The target was a bacterial nuclear transport factor 2 family protein.

Target sequence: MNTNKSILEKANLAVTNGDNEGFLDHCTEDVIWHFIGDQKIEGKEAVRQYMQETYLEPPQFDVEDLIAEGDLVTAVGKIALKDESGEQIKYDYCDVWRFRDGKMCELRAFVLVS

Starting binder sequence: LSPAEIRARIAILLEESQRLTQISIGLDAEEKEVEPGSEEAQAIQAREQEILQIKRAILRERRRLMRMLQ

Predicted complex (target, then binder):
């Protein structure tokens, strides 16, 4: 039996291996990605487009804390994304995921360049 | 530029990126209606690649402007 924590961990493993669809299989069709202070991306198709736009290579996660309560799972740590020059850009992040029926339906992401 | 002017430019760029995303979603749907490997499928894929490159340029500029607000 998978908990919401385990579902998030499986989804993140898929995306770090370059499998964006493996991540998206754990999302609802109406999933929302809200990058606080930046933009809100609504719907699985729009999120797919964002992942293609942003993930030049698979993102790398260093999860420091993973906290679950009710329908929420919060991950705190560091993420690295490669830019077009080939440099890894490091961010401090806090992702608050809301689950509905074992699928991710909302992300509130707080992302700061380190 | 003032912070208000920077925010206005960021918003305009975001709107354009969102418009391009809707076009790409429509092209994905259109591609499902044509034969894989056809000239039509290749044209759709080329258009999607053009849109992707434009969106990446928009993302770079939005990030640059966001840093000016920090």
């Amino acid at each position: 039996m998978n908990t919401n924590k385990s579902i998030l961990e499986k989804a993140n493993l898929a995306v770090t291996n370059g499998d964006n669809e493996g991540f998206l299989d754990h999302c609802t069709e109406d999933v929302i990605w809200h990058f606080i202070g930046d933009q809100k991306i609504e719907g699985k198709e729009a999120v797919r487009q964002y992942m293609q736009e942003t993930y030049l290579e698979p993102p790398q996660f260093d999860v420091e804390d993973l906290i679950a309560e009710g329908d929420l799972v919060t991950a705190v740590g560091k993420i690295a994304l490669k830019d077009e020059s080939g440099e890894q850009i490091k961010y401090d992040y806090c992702d608050v995921w809301r689950f509905r029926d074992g699928k991710m339906c909302e992300l509130r992401a707080f992302v700061l360049v380190s | 530029l003032s912070p208000a002017e920077i925010r206005a430019r960021i918003a305009i760029l975001l709107e354009e990126s969102q418009r391009l995303t809707q076009i790409s979603i429509g092209l994905d749907a259109e591609e499902k209606e044509v034969e894989p490997g056809s000239e039509e499928a290749q044209a759709i894929q080329a258009r999607e690649q053009e849109i992707l490159q434009i969106k990446r340029a928009i993302l770079r500029e939005r990030r640059r402007l966001m840093r000016m607000l920090q």

None of these binders was made or tested, and all structures and binding effects are computed predictions.

## Mutant 1: S17H

Per the model, binding after S17H fell far below that of the starting design, which served as the first template. Ser17, on the binder's first helix, had only grazed the target's Glu53. With histidine there, the binder could not be placed reliably. A ring may have needed more room than this position offered.

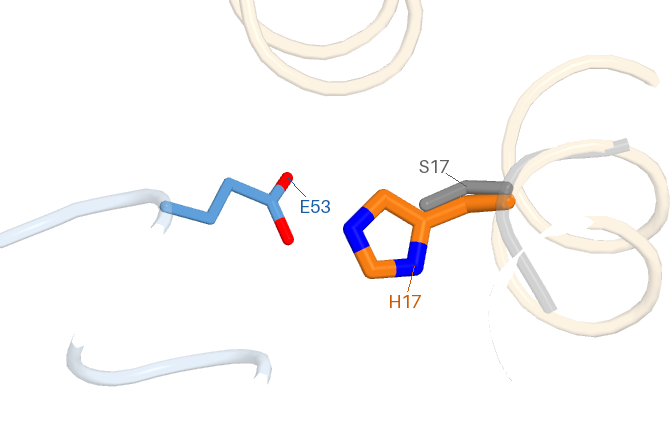
S17H laid onto the template's pose near target Glu53, with the old side chain gray, the new one orange and target residues blue. In every panel, a dashed line is a polar contact in that particular model; the discussion ignores those that don't recur across predictions.

## Mutant 2: S17Y

The call for S17Y was a steep drop in predicted binding. Serine's light touch on target Glu53 gave way to a complex with no dependable arrangement. Tyrosine retains a hydroxyl but carries it on a large ring, so bulk was again a plausible cause.

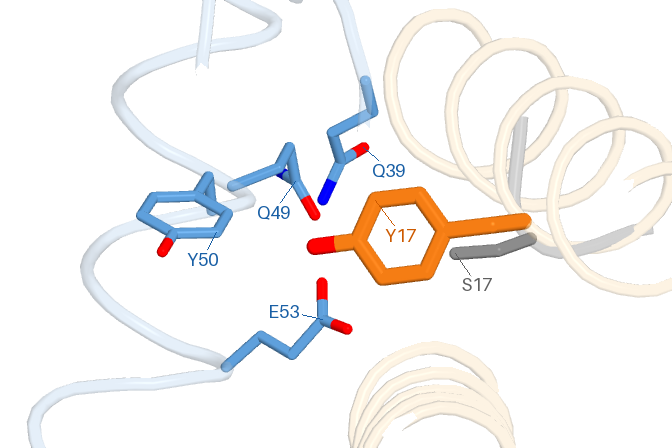
S17Y laid onto the template's pose, with target Gln39, Gln49, Tyr50 and Glu53.

## Mutant 3: K55E/R56K

K55E/R56K greatly destabilized the modelled complex. On the binder's second helix, Lys55 had hydrogen-bonded to target Gln49 and rested against Glu53. Arg56 had hydrogen-bonded to the backbone of target Gln52 and Glu53 while lying against Glu53 and Leu56. The mutant had no trustworthy pose. Placing an acid beside Glu53 and removing arginine's multiple hydrogen-bond donors could each have hurt, but the pair did not separate these effects.

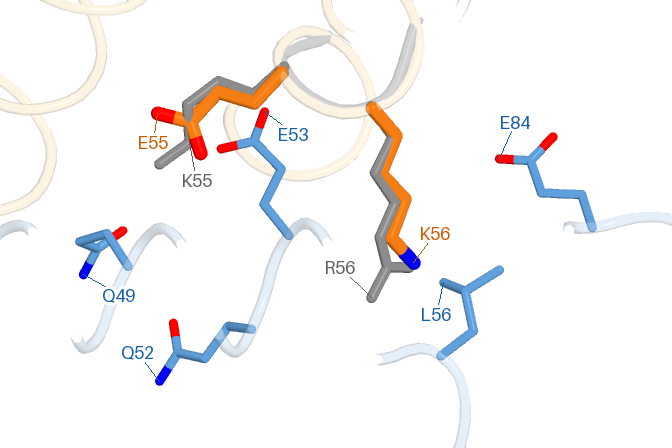
K55E/R56K laid onto the template's pose, with target Gln49, Gln52, Glu53, Leu56 and Glu84.

## Mutant 4: T21Y/L59N

Modelled binding moved sharply downward after T21Y/L59N. Binder Thr21, on the first helix, had nestled against target Ala46 and Gln49, and Leu59, on the second, against Glu53. Afterward the binder's placement was uncertain. Tyrosine might have crowded the target helix, or asparagine might have offered too little nonpolar surface; neither swap could be blamed individually.

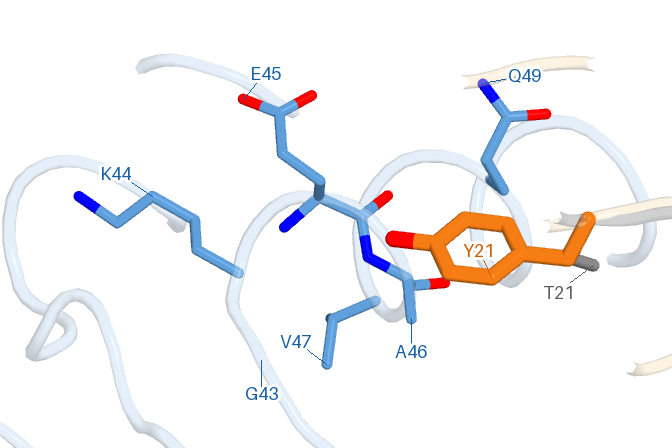
T21Y laid onto the template's pose, with target residues including Glu45, Ala46 and Gln49.

## Mutant 5: R62H

For R62H, the prediction was much weaker binding. Arg62, on the binder's second helix, had formed a salt bridge with Asp38 on a target strand, and the mutant yielded no credible pose. Histidine is shorter and mostly uncharged at neutral pH, which probably made it a poor partner for that carboxylate.

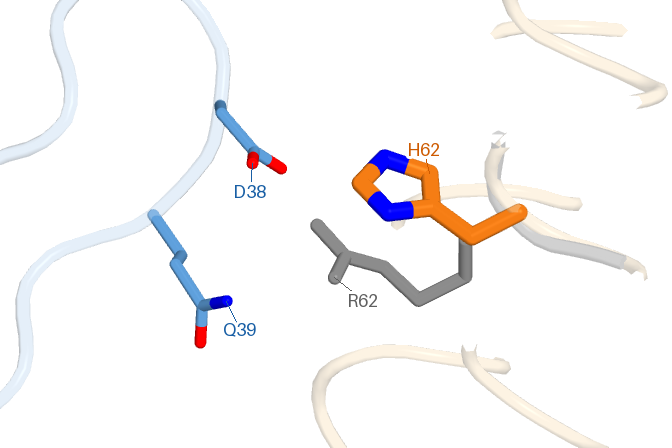
R62H laid onto the template's pose, with target Asp38 and Gln39.

## Mutant 6: S17I

S17I left the computed complex far less stable. Where serine had brushed target Glu53, isoleucine gave no reliable binding geometry. A branched aliphatic residue had now fared like both rings, suggesting that binder position 17 needed to stay small, although its faint original contact could not establish why.

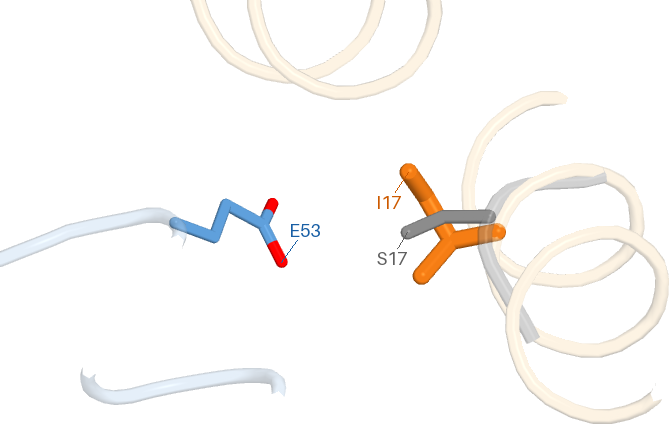
S17I laid onto the template's pose beside target Glu53.

## Mutant 7: L14Q/S17Y

According to the model, L14Q/S17Y bound far more weakly than the template. Leu14, on the binder's first helix, had leaned on target Gln39, with Ser17 just reaching Glu53. The mutant could not be positioned with confidence. Since S17Y alone had done the same, this showed only that glutamine at 14 did not rescue it.

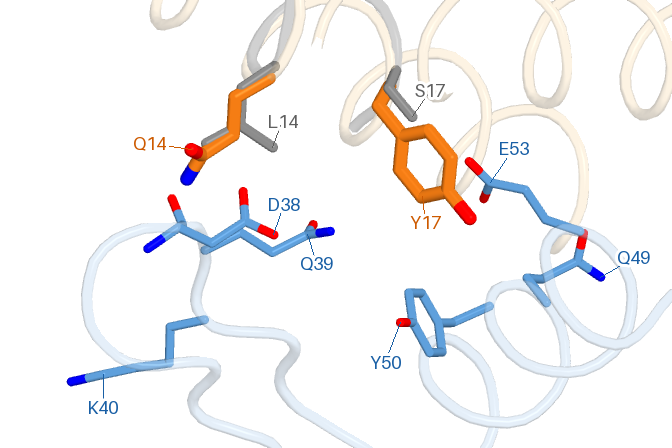
L14Q/S17Y laid onto the template's pose, with target residues including Gln39, Tyr50 and Glu53.

## Mutant 8: R62I

The call on R62I was that predicted binding went down steeply. In place of the salt bridge from binder Arg62 to target Asp38, there was no well-defined complex. Isoleucine shares neither arginine's reach nor its charge, so the result supported the reading from histidine that this ion pair mattered.

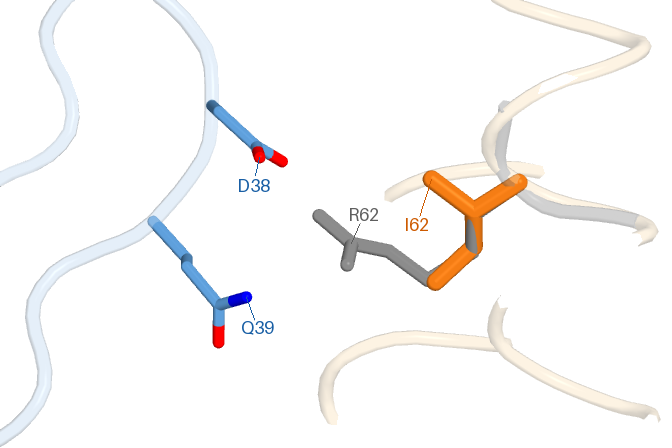
R62I laid onto the template's pose, with target Asp38 and Gln39.

## Mutant 9: E48K

E48K stabilized the predicted complex, and this mutant became the template. Position 48, on the binder's second helix, had no persistent target contact as either glutamate or lysine. Elsewhere, binder Ser24 gained a hydrogen bond to target Gln49. The charge reversal may have suited the acidic target surface from a distance, or subtly adjusted the helices, but no direct contact explained the gain.

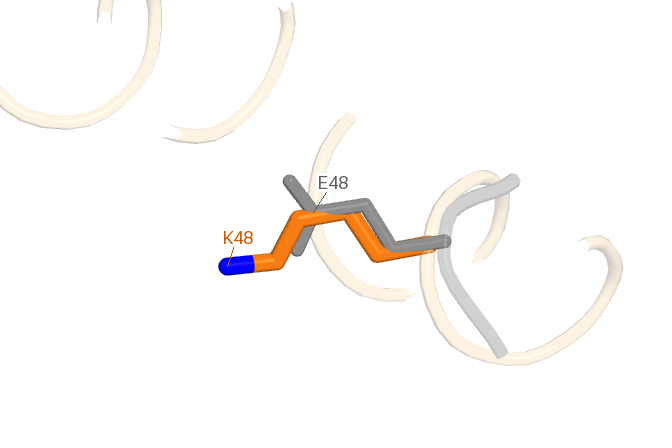
E48K, with no target residue near enough to be drawn.

## Mutant 10: Q49E/M66K

Per the model, binding moved upward after Q49E/M66K, and both swaps joined E48K in the template. The binder's own position 49, on the second helix, made no lasting target contact before or after. Farther along, Met66 had rested against target Asp38, whereas Lys66 formed a salt bridge with it. Binder Arg63 also gained a salt bridge to target Glu84. Offering the aspartate a cation was the most obvious explanation, though neither swap was tried alone.

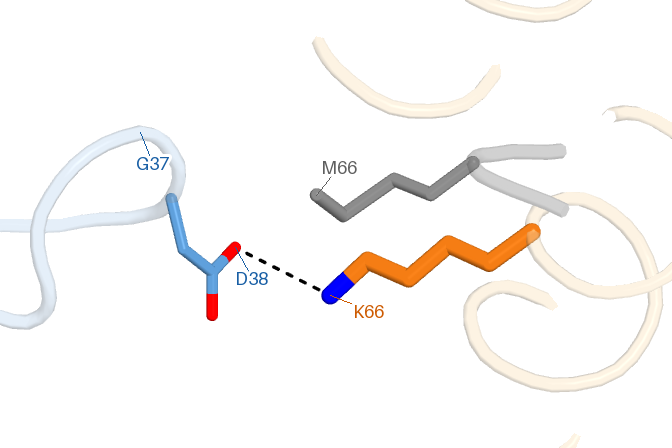
M66K, with target Gly37 and Asp38.

## Mutant 11: R56I

Predicted binding was heavily reduced for R56I. Binder Arg56 had hydrogen-bonded to the backbone of target Gln52 and Glu53. Isoleucine, whose side chain cannot donate hydrogen bonds, instead lay against the target's loop residues Leu56 and Glu84, and the binder adopted a different pose. Nonpolar contact apparently could not replace the arginine's hold on the target helix.

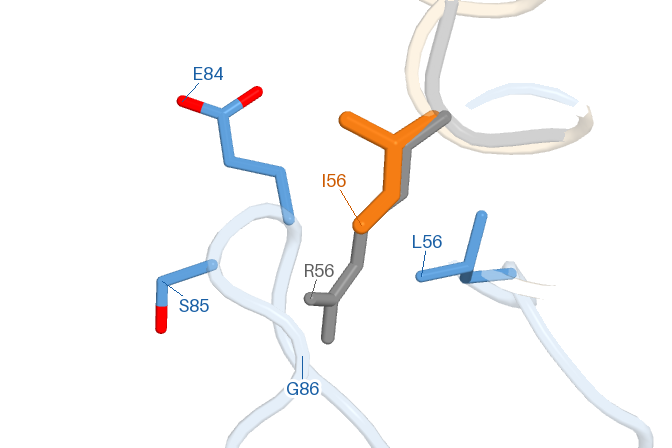
R56I with the old binder laid onto the new pose, showing target Leu56, Glu84, Ser85 and Gly86.

## Mutant 12: L52R

L52R strongly destabilized the modelled complex. Leu52, on the binder's second helix, had fitted against target Gln52 and Glu53, while arginine found no stable partner. Binder Lys55 gained a salt bridge to Glu53, but Thr21 and Asp28 lost their contacts with target Gln49, and Arg56 lost its bond to the Glu53 backbone. Even beside an acid, leucine's snug fit seemed more useful than another positive charge.

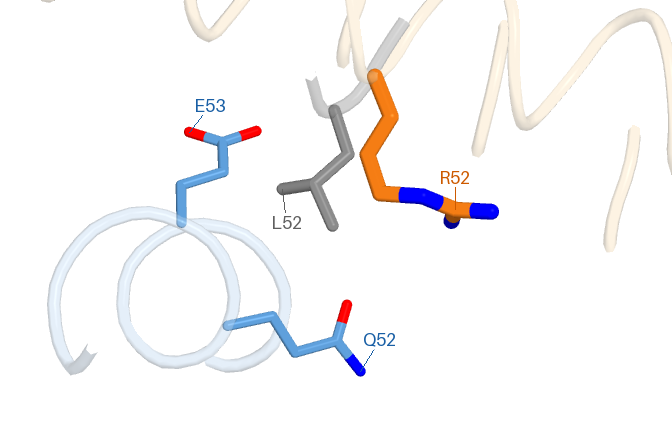
L52R, with target Gln52 and Glu53.

## Mutant 13: R56E/K66R

After R56E/K66R, computed binding lay far below the template's. The binder moved to another pose: Glu56 paired with target Lys5 in place of arginine's backbone hydrogen bonds, and Arg66 touched target Glu64 instead of bridging to Asp38. Given R56I, losing Arg56 was the likelier cause, especially with an acid put near target Glu53, but K66R's share remained unknown.

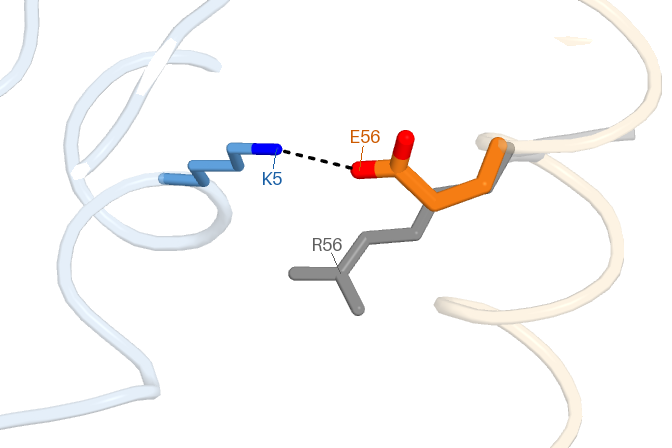
R56E with the old binder laid onto the new pose, showing target Lys5.

## Mutant 14: I25G

The prediction for I25G was a large fall in binding. Ile25, on the binder's first helix, had covered target Glu45 and Ala46; glycine only skimmed Glu45 and Gln49. Binder Thr21 gained a backbone hydrogen bond to target Gln49, and Lys55 a salt bridge to Glu53. However, Ser24 and Asp28 lost their hydrogen bonds to Gln49, as did Arg56 to the Glu53 backbone. Glycine removed nonpolar surface and may also have loosened the helix.

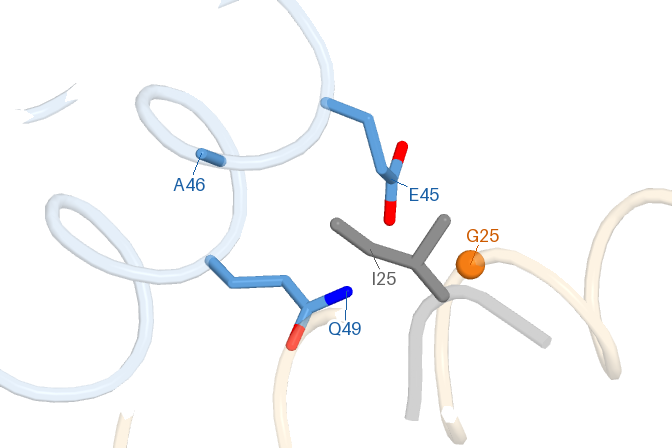
I25G, with target Glu45, Ala46 and Gln49.

## Mutant 15: K55N

K55N made the predicted complex much less stable. Binder Lys55 had reached target Gln49 while lying along Glu53. Asparagine still touched Glu53 and hydrogen-bonded to it, but no longer bonded to Gln49, and binder Arg63 lost its salt bridge with target Glu84. Lysine's length and charge both plausibly counted, consistent with the earlier pair containing K55E.

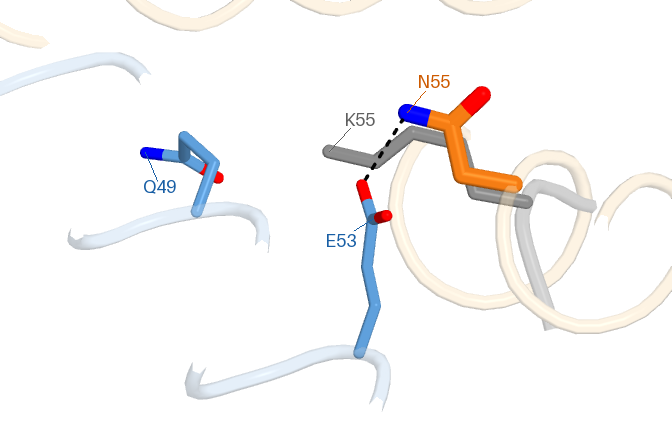
K55N, with target Gln49 and Glu53.

## Mutant 16: I10L

Per the model, binding rose after I10L, which was carried into the template. Neither residue at this position on the binder's first helix was in sustained contact with the target. Binder Arg63 exchanged its salt bridge with target Glu84 for contact with Ile89. Leucine generally favors helices more than isoleucine does and may have steadied the fold, but the contacts left the gain unexplained.

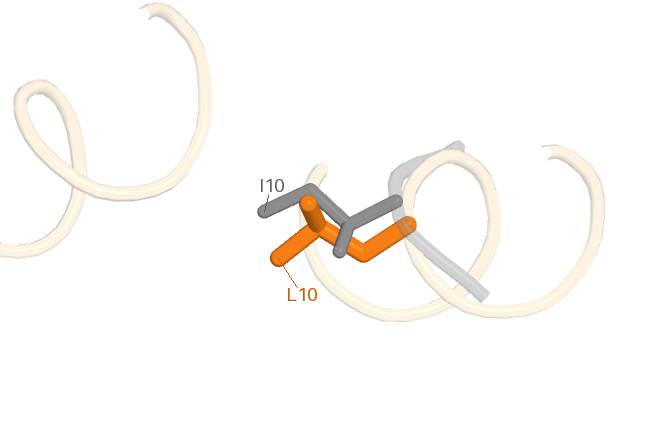
I10L, with no target residue close enough to be shown.

## Mutant 17: R62M

The call for R62M was far weaker predicted binding. Binder Arg62's salt bridge to target Asp38 vanished, methionine made no consistent contact, and Arg63 came away from target Ile89. Methionine is long and flexible but neutral, so, with histidine and isoleucine, it pointed to a need for charge here. Lys66, though present, evidently could not compensate.

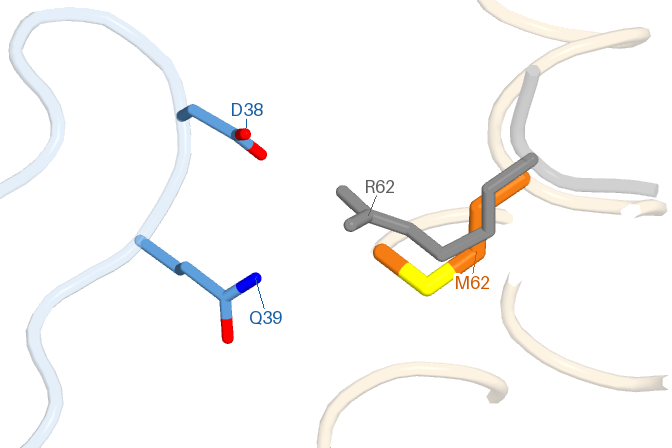
R62M, with target Asp38 and Gln39.

## Mutant 18: R56A

R56A severely destabilized the computed complex. Alanine kept none of binder Arg56's contacts with target Gln52, Glu53 and Leu56. Binder Ile25 also parted from target Ala46, and Arg63 from Ile89. Because alanine suits helices and adds no bulk, the loss most likely reflected the missing arginine interactions.

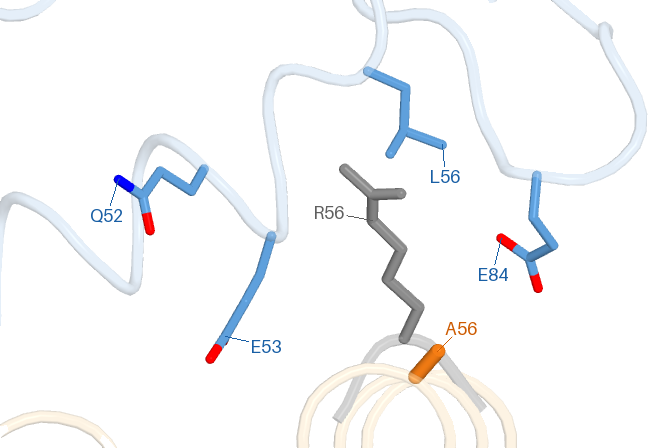
R56A, with target Gln52, Glu53, Leu56 and Glu84.

## The overall best design

The best design was mutant 16, carrying I10L/E48K/Q49E/M66K. It was predicted to bind far better than the start, with a confidently modelled interface.

Final binder sequence: LSPAEIRARLAILLEESQRLTQISIGLDAEEKEVEPGSEEAQAIQARKEEILQIKRAILRERRRLKRMLQ

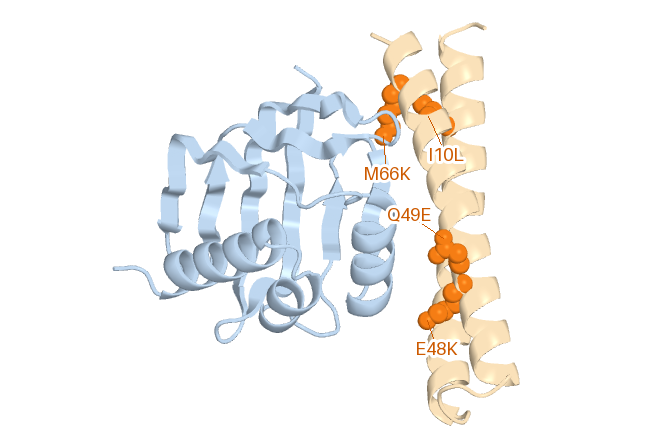
The whole final complex, with the target pale blue, the binder pale orange and side chains that differ from the start as orange spheres.

## What the target wanted

The predictions favored long, positively charged binder side chains at specific sites on this acidic surface. Arg56 held the backbone of target Gln52 and Glu53, Lys55 engaged Gln49 and Glu53, and Arg62 paired with Asp38. Every mutant that replaced one of these fared far worse. Lys66 also bridged to Asp38, though its benefit was never isolated, while Arg60 paired with target Glu84 and Arg63 rested on Ile89.

Around these, the models favored close nonpolar fits: binder Ile25 against target Glu45 and Ala46, and Leu52 against Glu53. Binder Ser24 and Asp28 hydrogen-bonded to target Gln49. Thr21 against target Ala46 and Gln49, and Leu14 against Gln39, completed the interface, but were only ever changed in pairs.

The predictions argued against enlarging binder Ser17, stripping the side chain from Ile25, shortening or neutralizing the basic anchors, or trading Leu52 for arginine merely because an acid lay nearby. The modelled gains came with that core preserved, from swaps outside direct contact and from a pair that brought another cation to target Asp38.